# Tuning a helical minibinder against a putative anti-sigma factor kinase

Target sequence: MNGEGVVWHNQAIPYKADFSLNGNLSELERLSAEISRFCRENSLDEEAEFQLNLVLEELFVNTMRHGGCEGAQNSTRVRLRSEADGVEVVFADRGVPFDPTSVPAANVAAPLEERRAGGLGIHLVREIMRDLQYRRAGEWNQISMKRPHGPREL

Starting binder: DEEDENERERRRKKRQFEWLFKMLMRIVGDHNEELVEMIEERYKIAIEKLEDDDDEDGDELYERFRAEFIEEYIQLLRQRR

Structure prediction before any mutation:
């Protein structure tokens, strides 16, 4: 029995990248730099880096435009781990509760302007990432997901 | 210095645009010549606006440039696998 998630739980699964962001758009450059470092350290290709940037940028911008995180200190935490079958990603924010996995695919009613101006919406995230799971843990929205390896058939 | 901060912020935004443009061209470039031409034209216009200083917020310019191609990229992903 390893005690990995049962009894001692302030200990997260070891992640190769684990960083926090403040609630302002200048943090996008730091986000990109952290993703770039992670991809280099784990020998991930340029498409992986591009897709991780798209997904995490979308989620981060949404915390400020809709989540109430603008101006807050350490309002976002990002954790990344490279595994044999893909990259595990955990994105957490201190915004208002919002479960993006509950949005019906057939019922995209959000105004187009908001989806394009403030971010790409959950559809981009769902197109790139798999195994999306949401939980609200205390003050944190937490989304876990996995970016699988690129296409095996071209 | 105020000018140094403004120049630093402009360079940061320009790097953000250039990174996105470069990546789009590498990912799209071997499959869709019409999309490549559209991306190149839109990028040139966006960079000119960013450098002119007189108008739009650089963050809004970036978001608009990005949004124009996201739907095309989603369609490409669905067709590729």
């Amino acid at each position: 029995m390893n005690g990995e998630g049962v009894v001692w739980h302030n200990q997260a699964i070891p992640y190769k990248a684990d960083f926090s962001l403040n609630g302002n758009l200048s943090e996008l450059e730091r986000l990109s730099a952290e993703i770039s470092r992670f991809c280099r350290e784990n020998s991930l290709d340029e498409e992986a880096e591009f897709q991780l940037n798209l997904v995490l940028e979308e989620l981060f911008v949404n915390t400020m435009r809709h989540g109430g995180c603008e101006g807050a200190q350490n309002s976002t935490r990002v954790r990344l781990r490279s595994e044999a079958d893909g990259v595990e990603v955990v994105f957490a924010d201190r915004g208002v509760p919002f479960d993006p996995t509950s949005v019906p695919a057939a019922n995209v009613a959000a105004p187009l302007e908001e989806r394009r101006a403030g971010g790409l919406g959950i559809h981009l995230v769902r197109e790139i990432m798999r195994d999306l799971q949401y939980r609200r843990a205390g003050e944190w929205n937490q989304i876990s997901m996995k970016r699988p390896h690129g296409p095996r058939e071209l | 210095d105020e000018e140094d901060e403004n120049e630093r912020e402009r360079r940061r935004k320009k790097r953000q645009f250039e990174w996105l443009f470069k990546m789009l061209m590498r990912i799209v470039g071997d499959h869709n010549e019409e999309l490549v031409e559209m991306i190149e034209e839109r990028y040139k216009i966006a960079i000119e606006k960013l450098e002119d200083d007189d108008d739009e917020d650089g963050d809004e310019l970036y978001e608009r440039f990005r949004a124009e191609f996201i739907e095309e990229y989603i369609q490409l992903l669905r067709q590729r696998r």

The target is a putative anti-sigma regulatory factor, a serine/threonine protein kinase from Solibacteraceae, and this sequence may be just one domain of it. Every structure and binding outcome here is a model's prediction, with no assay behind it.

The site is largely helical. Target F50, L54, L120 and L124 offer hydrophobic surface, accompanied by charged residues such as E46, E47, E57, R116 and E127. The 81-residue binder meets it with helices 1 and 3. All mutations are in the binder, and the starting design is the first lead.

## Helix 3 and the target's leucines

Binding with E9→Y + R12→K + I70→V is predicted to worsen. Position 9 makes no lasting contact either way, and lysine at 12 rests against target E29 as arginine does. I70 touches target L120 and L124, whereas the shorter valine reaches only L124. Thinner hydrophobic packing is a plausible cause, though the three mutations can't be separated.

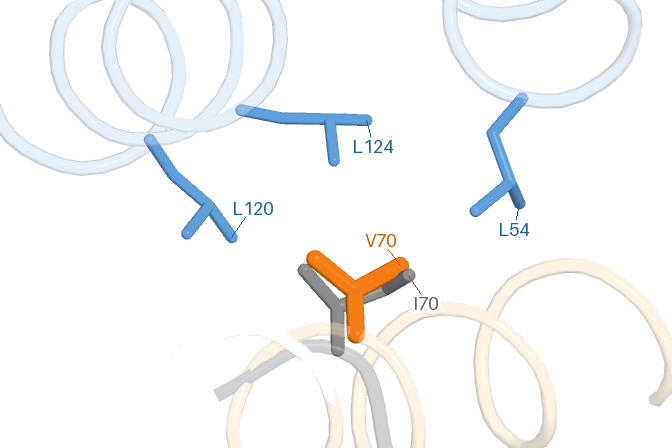
I70→V near target L54, L120 and L124, with the old side chain gray, the new one orange and target residues blue. Throughout, dashed lines are the polar contacts of just the one model drawn; the text goes by what most predictions agree on, which may be fewer bonds.

From what the model says, D59→L + R66→H + A67→I likely enhances binding. A67 touches only target R116, while isoleucine also reaches L112 and L120, a natural match for a branched hydrophobe. Position 59 leaves target L25, and position 66 gives up its salt bridges to target E57 and E58. The pose shifts, and binder W19 picks up target E46 and E49. No single mutation can take the credit, and all three go forward as the current lead.

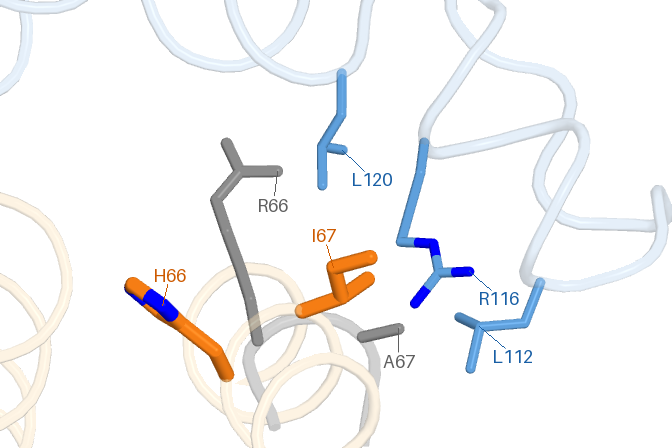
R66→H and A67→I with target L112, R116 and L120, the old binder overlaid on the new pose.

## The face around target F50

Predicted binding for W19→M + Y73→N + R78→H is far weaker than for the current lead, and the model can't place this mutant reliably. In the lead, W19 lies across target E46, E49, F50 and N53. Y73 touches target F50 and hydrogen-bonds to E47 and Q51, and R78 pairs with target E127. Removing two aromatics and a dependable positive charge probably strips away too much at once.

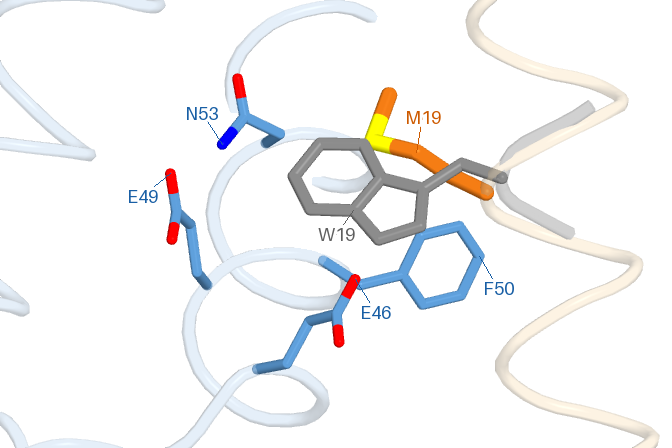
W19→M beside target E46, E49, F50 and N53, the mutant overlaid on the lead's pose.

With L20→Y, binding is expected to drop sharply. L20 sits against target F50, while tyrosine instead meets L54 and hydrogen-bonds to E57. The pose shifts, and binder W19 and K22 lose contacts with target E46. The larger ring seems to fit only by moving the binder, a cost the new hydrogen bond doesn't repay.

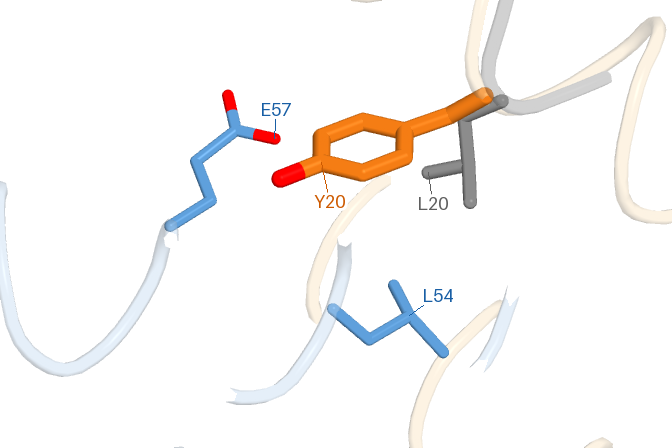
L20→Y with target L54 and E57, the old binder overlaid on the new pose.

## Along helix 3

In the model, E63→D + I67→V + I74→K appears to compromise binding severely, leaving no trustworthy pose. The lead's E63 forms a salt bridge with target R116, I67 covers target L112, R116 and L120, and I74 lies against target L124 and E127. Two side chains get shorter and the third brings a charge beside a leucine, so any of them could contribute.

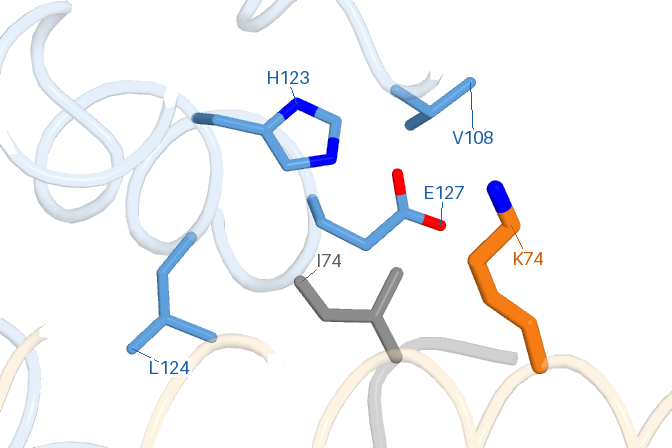
I74→K among target V108, H123, L124 and E127, the mutant overlaid on the lead's pose.

Binding with L77→K is predicted to worsen greatly. L77 only grazes target E47, Q51 and I128. Lysine gains a salt bridge to E47, but helix 1 loses contacts with target E46 and N53. Perhaps a charge is awkward so close to target I128, although the contacts don't fully explain a loss this large.

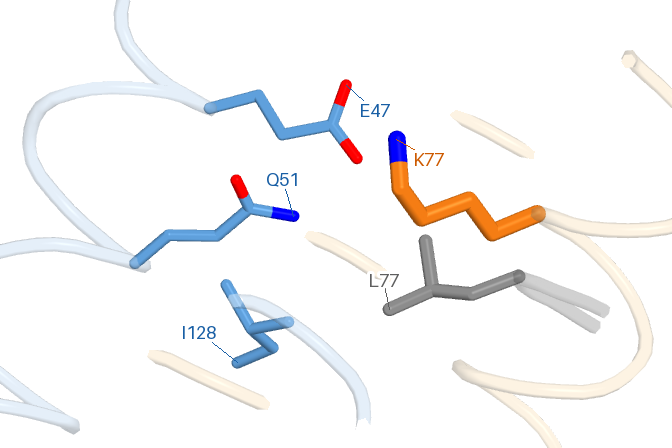
L77→K near target E47, Q51 and I128.

According to the model, I67→Q likely has little effect on binding, so the lead keeps isoleucine. Glutamine holds on to target L112 but lets go of R116 and L120, and binder W19 loses its hydrogen bond to target E46. Apparently neither that bond nor isoleucine's wider packing is essential, which cautions against crediting the earlier gain to I67 alone.

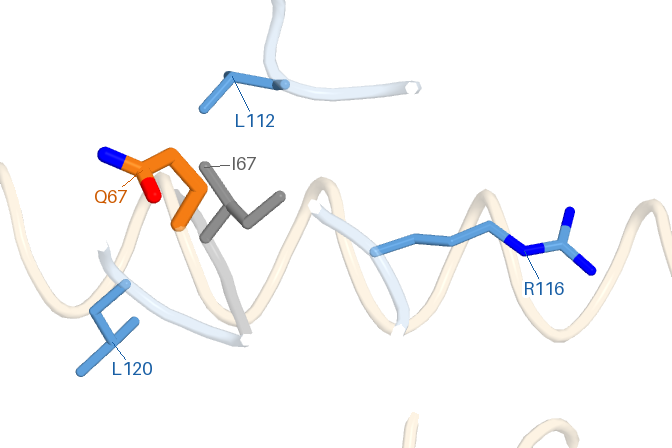
I67→Q with target L112, R116 and L120.

Predicted binding for R64→K seems about level with the current lead. Arginine leans on target L112, lysine finds no consistent partner, and binder I70 slips off target L124. The charge is preserved and the lost contacts seem to cost little. R64 stays.

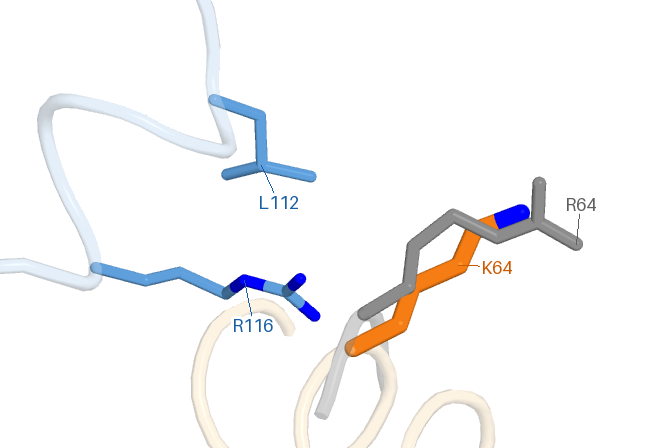
R64→K near target L112 and R116.

## The two helices and the acidic rim

With W19→F + R64→I + I70→L, binding is expected to fall steeply, and no reliable complex emerges. Phenylalanine is smaller than the tryptophan spanning target E46 to N53 and lacks its ring NH. The other mutations reshape the side chains facing target L112 and L124. The smaller ring is a reasonable suspect, but this mutant doesn't isolate it.

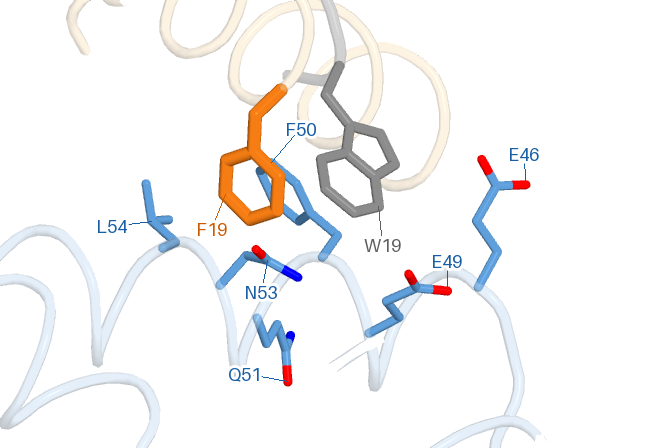
W19→F with target E46, E49, F50, Q51, N53 and L54, the mutant overlaid on the lead's pose.

Computationally, R15→Y + I70→L + R78→V appears to damage binding badly, again without a dependable pose. R15 has no regular partner in the lead. Valine can't reproduce R78's salt bridge to target E127, and leucine changes the branching next to target L124. Both mutants containing I70→L fare poorly, but each carries other mutations that could be responsible.

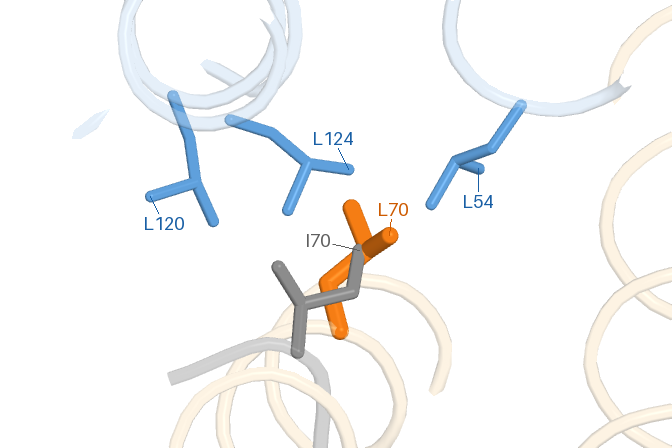
I70→L near target L54, L120 and L124.

Binding with R80→T is predicted to worsen. R80 reaches target E47 for a salt bridge, while the short, neutral threonine makes no sustained contact. Binder R81 now touches target R130, and W19 loses some contact with target E46 and E49. A long cation at 80 probably helps secure the end of helix 3 to the acidic rim.

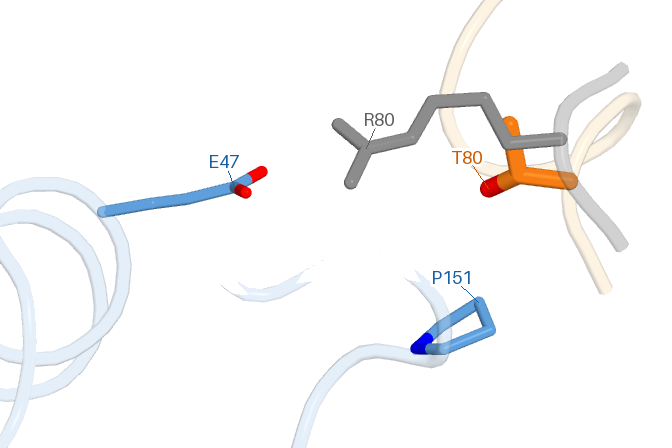
R80→T with target E47 and P151.

From what the model says, W19→Y likely diminishes binding a great deal. Tyrosine keeps target F50 but loses E46, E49 and N53, and the neighbouring binder residues K22 and M23 also come off target E46. As a lone mutation, this suggests that aromatic character isn't enough: the site seems to need the breadth of tryptophan's fused rings.

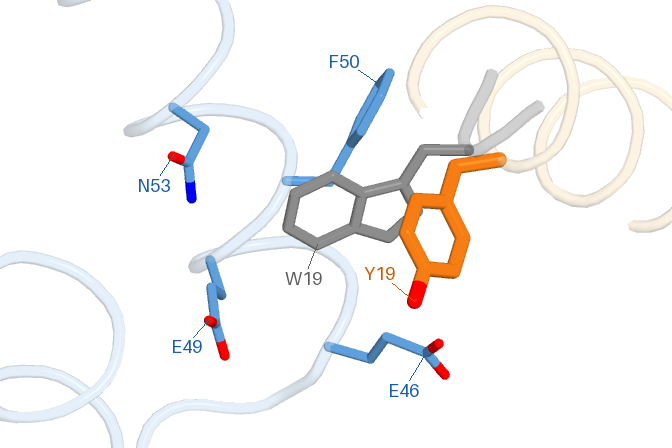
W19→Y beside target E46, E49, F50 and N53.

Predicted binding for Y73→D is lower than for the current lead. The ring against target F50 is gone, along with the hydrogen bonds to E47 and Q51. The binder adopts a different pose, in which aspartate just brushes target R116. A short acid is presumably a poor fit between a phenylalanine and a glutamate.

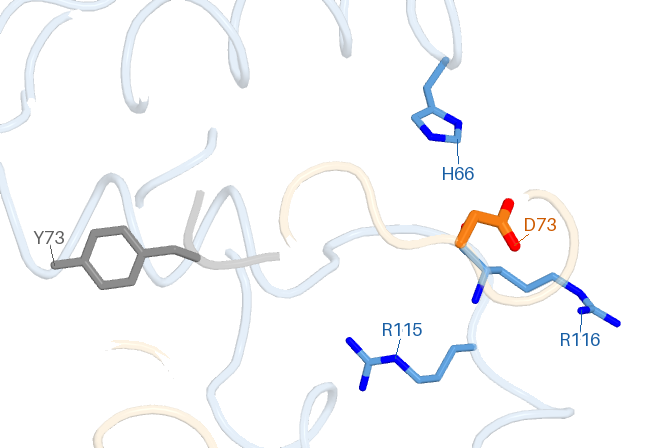
Y73→D with target H66, R115 and R116, the old binder overlaid on the new pose.

With E5→A + K22→F + E60→R, binding is expected to decrease substantially. E5 only skims target L25, and position 60 has no stable contact before or after. The clearest change is at 22, where lysine forms a salt bridge with target E46 and phenylalanine finds no partner. Binder W19 also loses target E46 and E49. Weakening this acidic corner is a likely explanation, though the other two mutations also make the binder more positive.

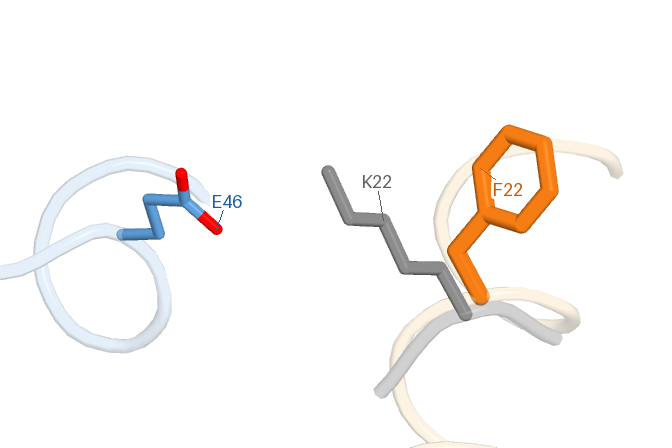
K22→F near target E46.

## Around target F50, Q51 and L54

In the model, Y73→H appears to compromise binding heavily, and the binder's placement becomes uncertain. Histidine offers a ring and can hydrogen-bond, but it is shorter and more polar than tyrosine. Together with the aspartate result, this suggests that position 73 needs both a ring for target F50 and the reach to meet Q51.

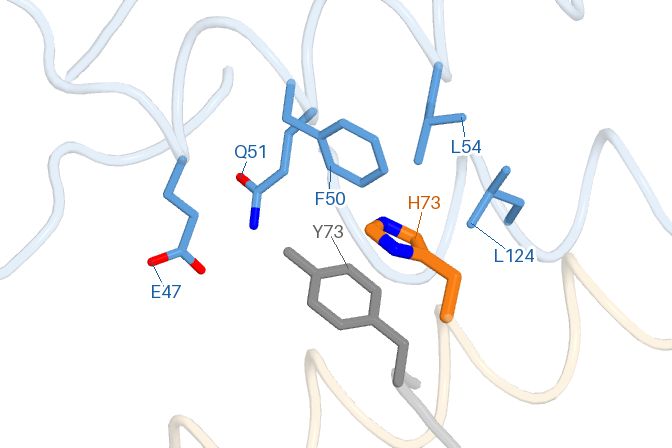
Y73→H among target E47, F50, Q51, L54 and L124.

Binding with Q16→M is predicted to improve. Glutamine touches only target L54, whereas methionine settles against F50, N53 and L54. Trading an amide for a flexible nonpolar chain of similar length probably covers this hydrophobic patch better, outweighing a lost hydrogen bond from binder R81 to the backbone of target E127. M16 joins the current lead.

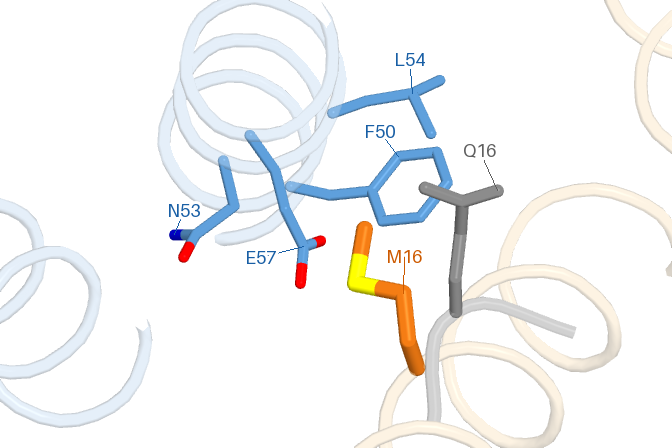
Q16→M with target F50, N53, L54 and E57.

According to the model, W19→L likely weakens binding considerably. Like tyrosine, leucine retains only target F50, giving up E46, E49 and N53. Hydrophobicity alone doesn't appear to replace the wide, flat surface of tryptophan.

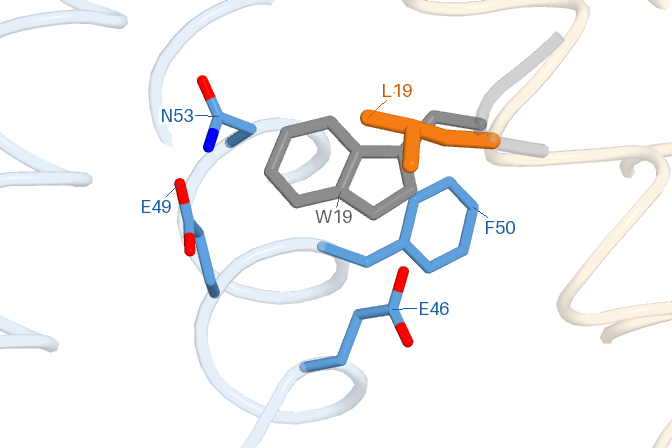
W19→L beside target E46, E49, F50 and N53.

Predicted binding for E63→K + H66→R + I70→T is far below that of the current lead, with no convincing pose. In this lead, E63 is only lightly in touch with target R116, H66 has no persistent contact, and I70 rests on target L124. Lysine may repel R116, and threonine puts a hydroxyl by a leucine. Arginine at 66 restores the starting residue, and its share of the loss is unknown.

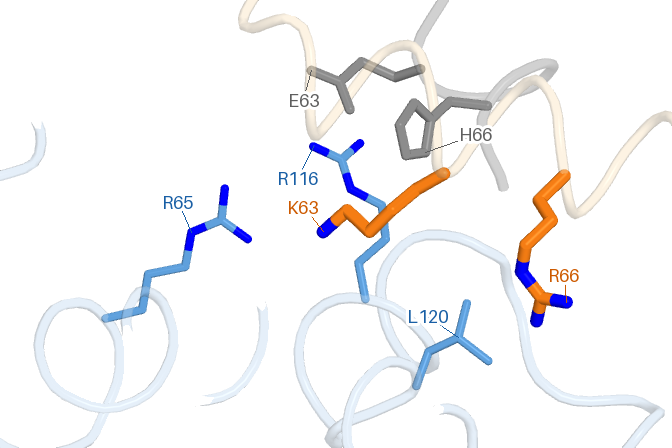
H66→R and E63→K with target R65, R116 and L120, the mutant overlaid on the lead's pose.

## What this target wants from a binder

The best design overall carries Q16→M + D59→L + R66→H + A67→I. It is predicted to bind far better than the start, with a confidently modelled interface.

Final binder: DEEDENERERRRKKRMFEWLFKMLMRIVGDHNEELVEMIEERYKIAIEKLEDDDDEDGLELYERFHIEFIEEYIQLLRQRR

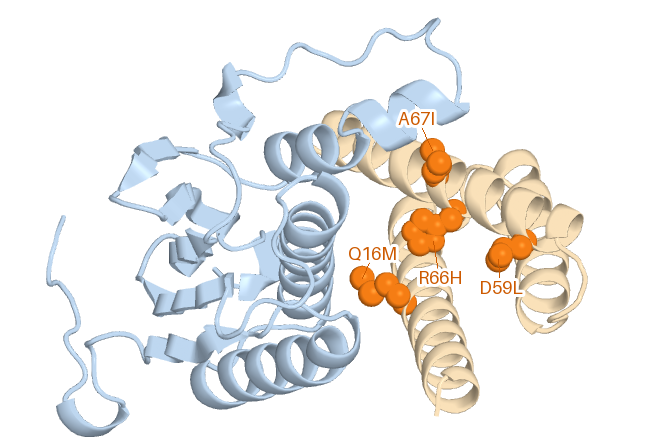
The whole final complex, target pale blue and binder pale orange, with side chains that differ from the start as orange spheres.

The predictions favor close packing around target F50, supplied by binder M16, W19, L20, M23 and Y73. Single mutations support tryptophan at 19, tyrosine at 73, methionine over glutamine at 16, and leucine over tyrosine at 20. Binder I70 and I74 cover target L124 and look worth keeping, though they are only changed in combinations. Position 67 accepts isoleucine or glutamine, and 64 accepts arginine or lysine.

Around the rim, the predictions favor long positive side chains: binder K22 and R26 for target E46, R78 for target E127, and R80 for target E47. Of these, only R80 is tested alone.

Avoid shrinking the rings at 19 and 73, crowding position 20, or putting lysine at 77. An extra hydrogen bond or salt bridge is no guarantee, since L20→Y and L77→K each add one and are predicted to bind much more weakly.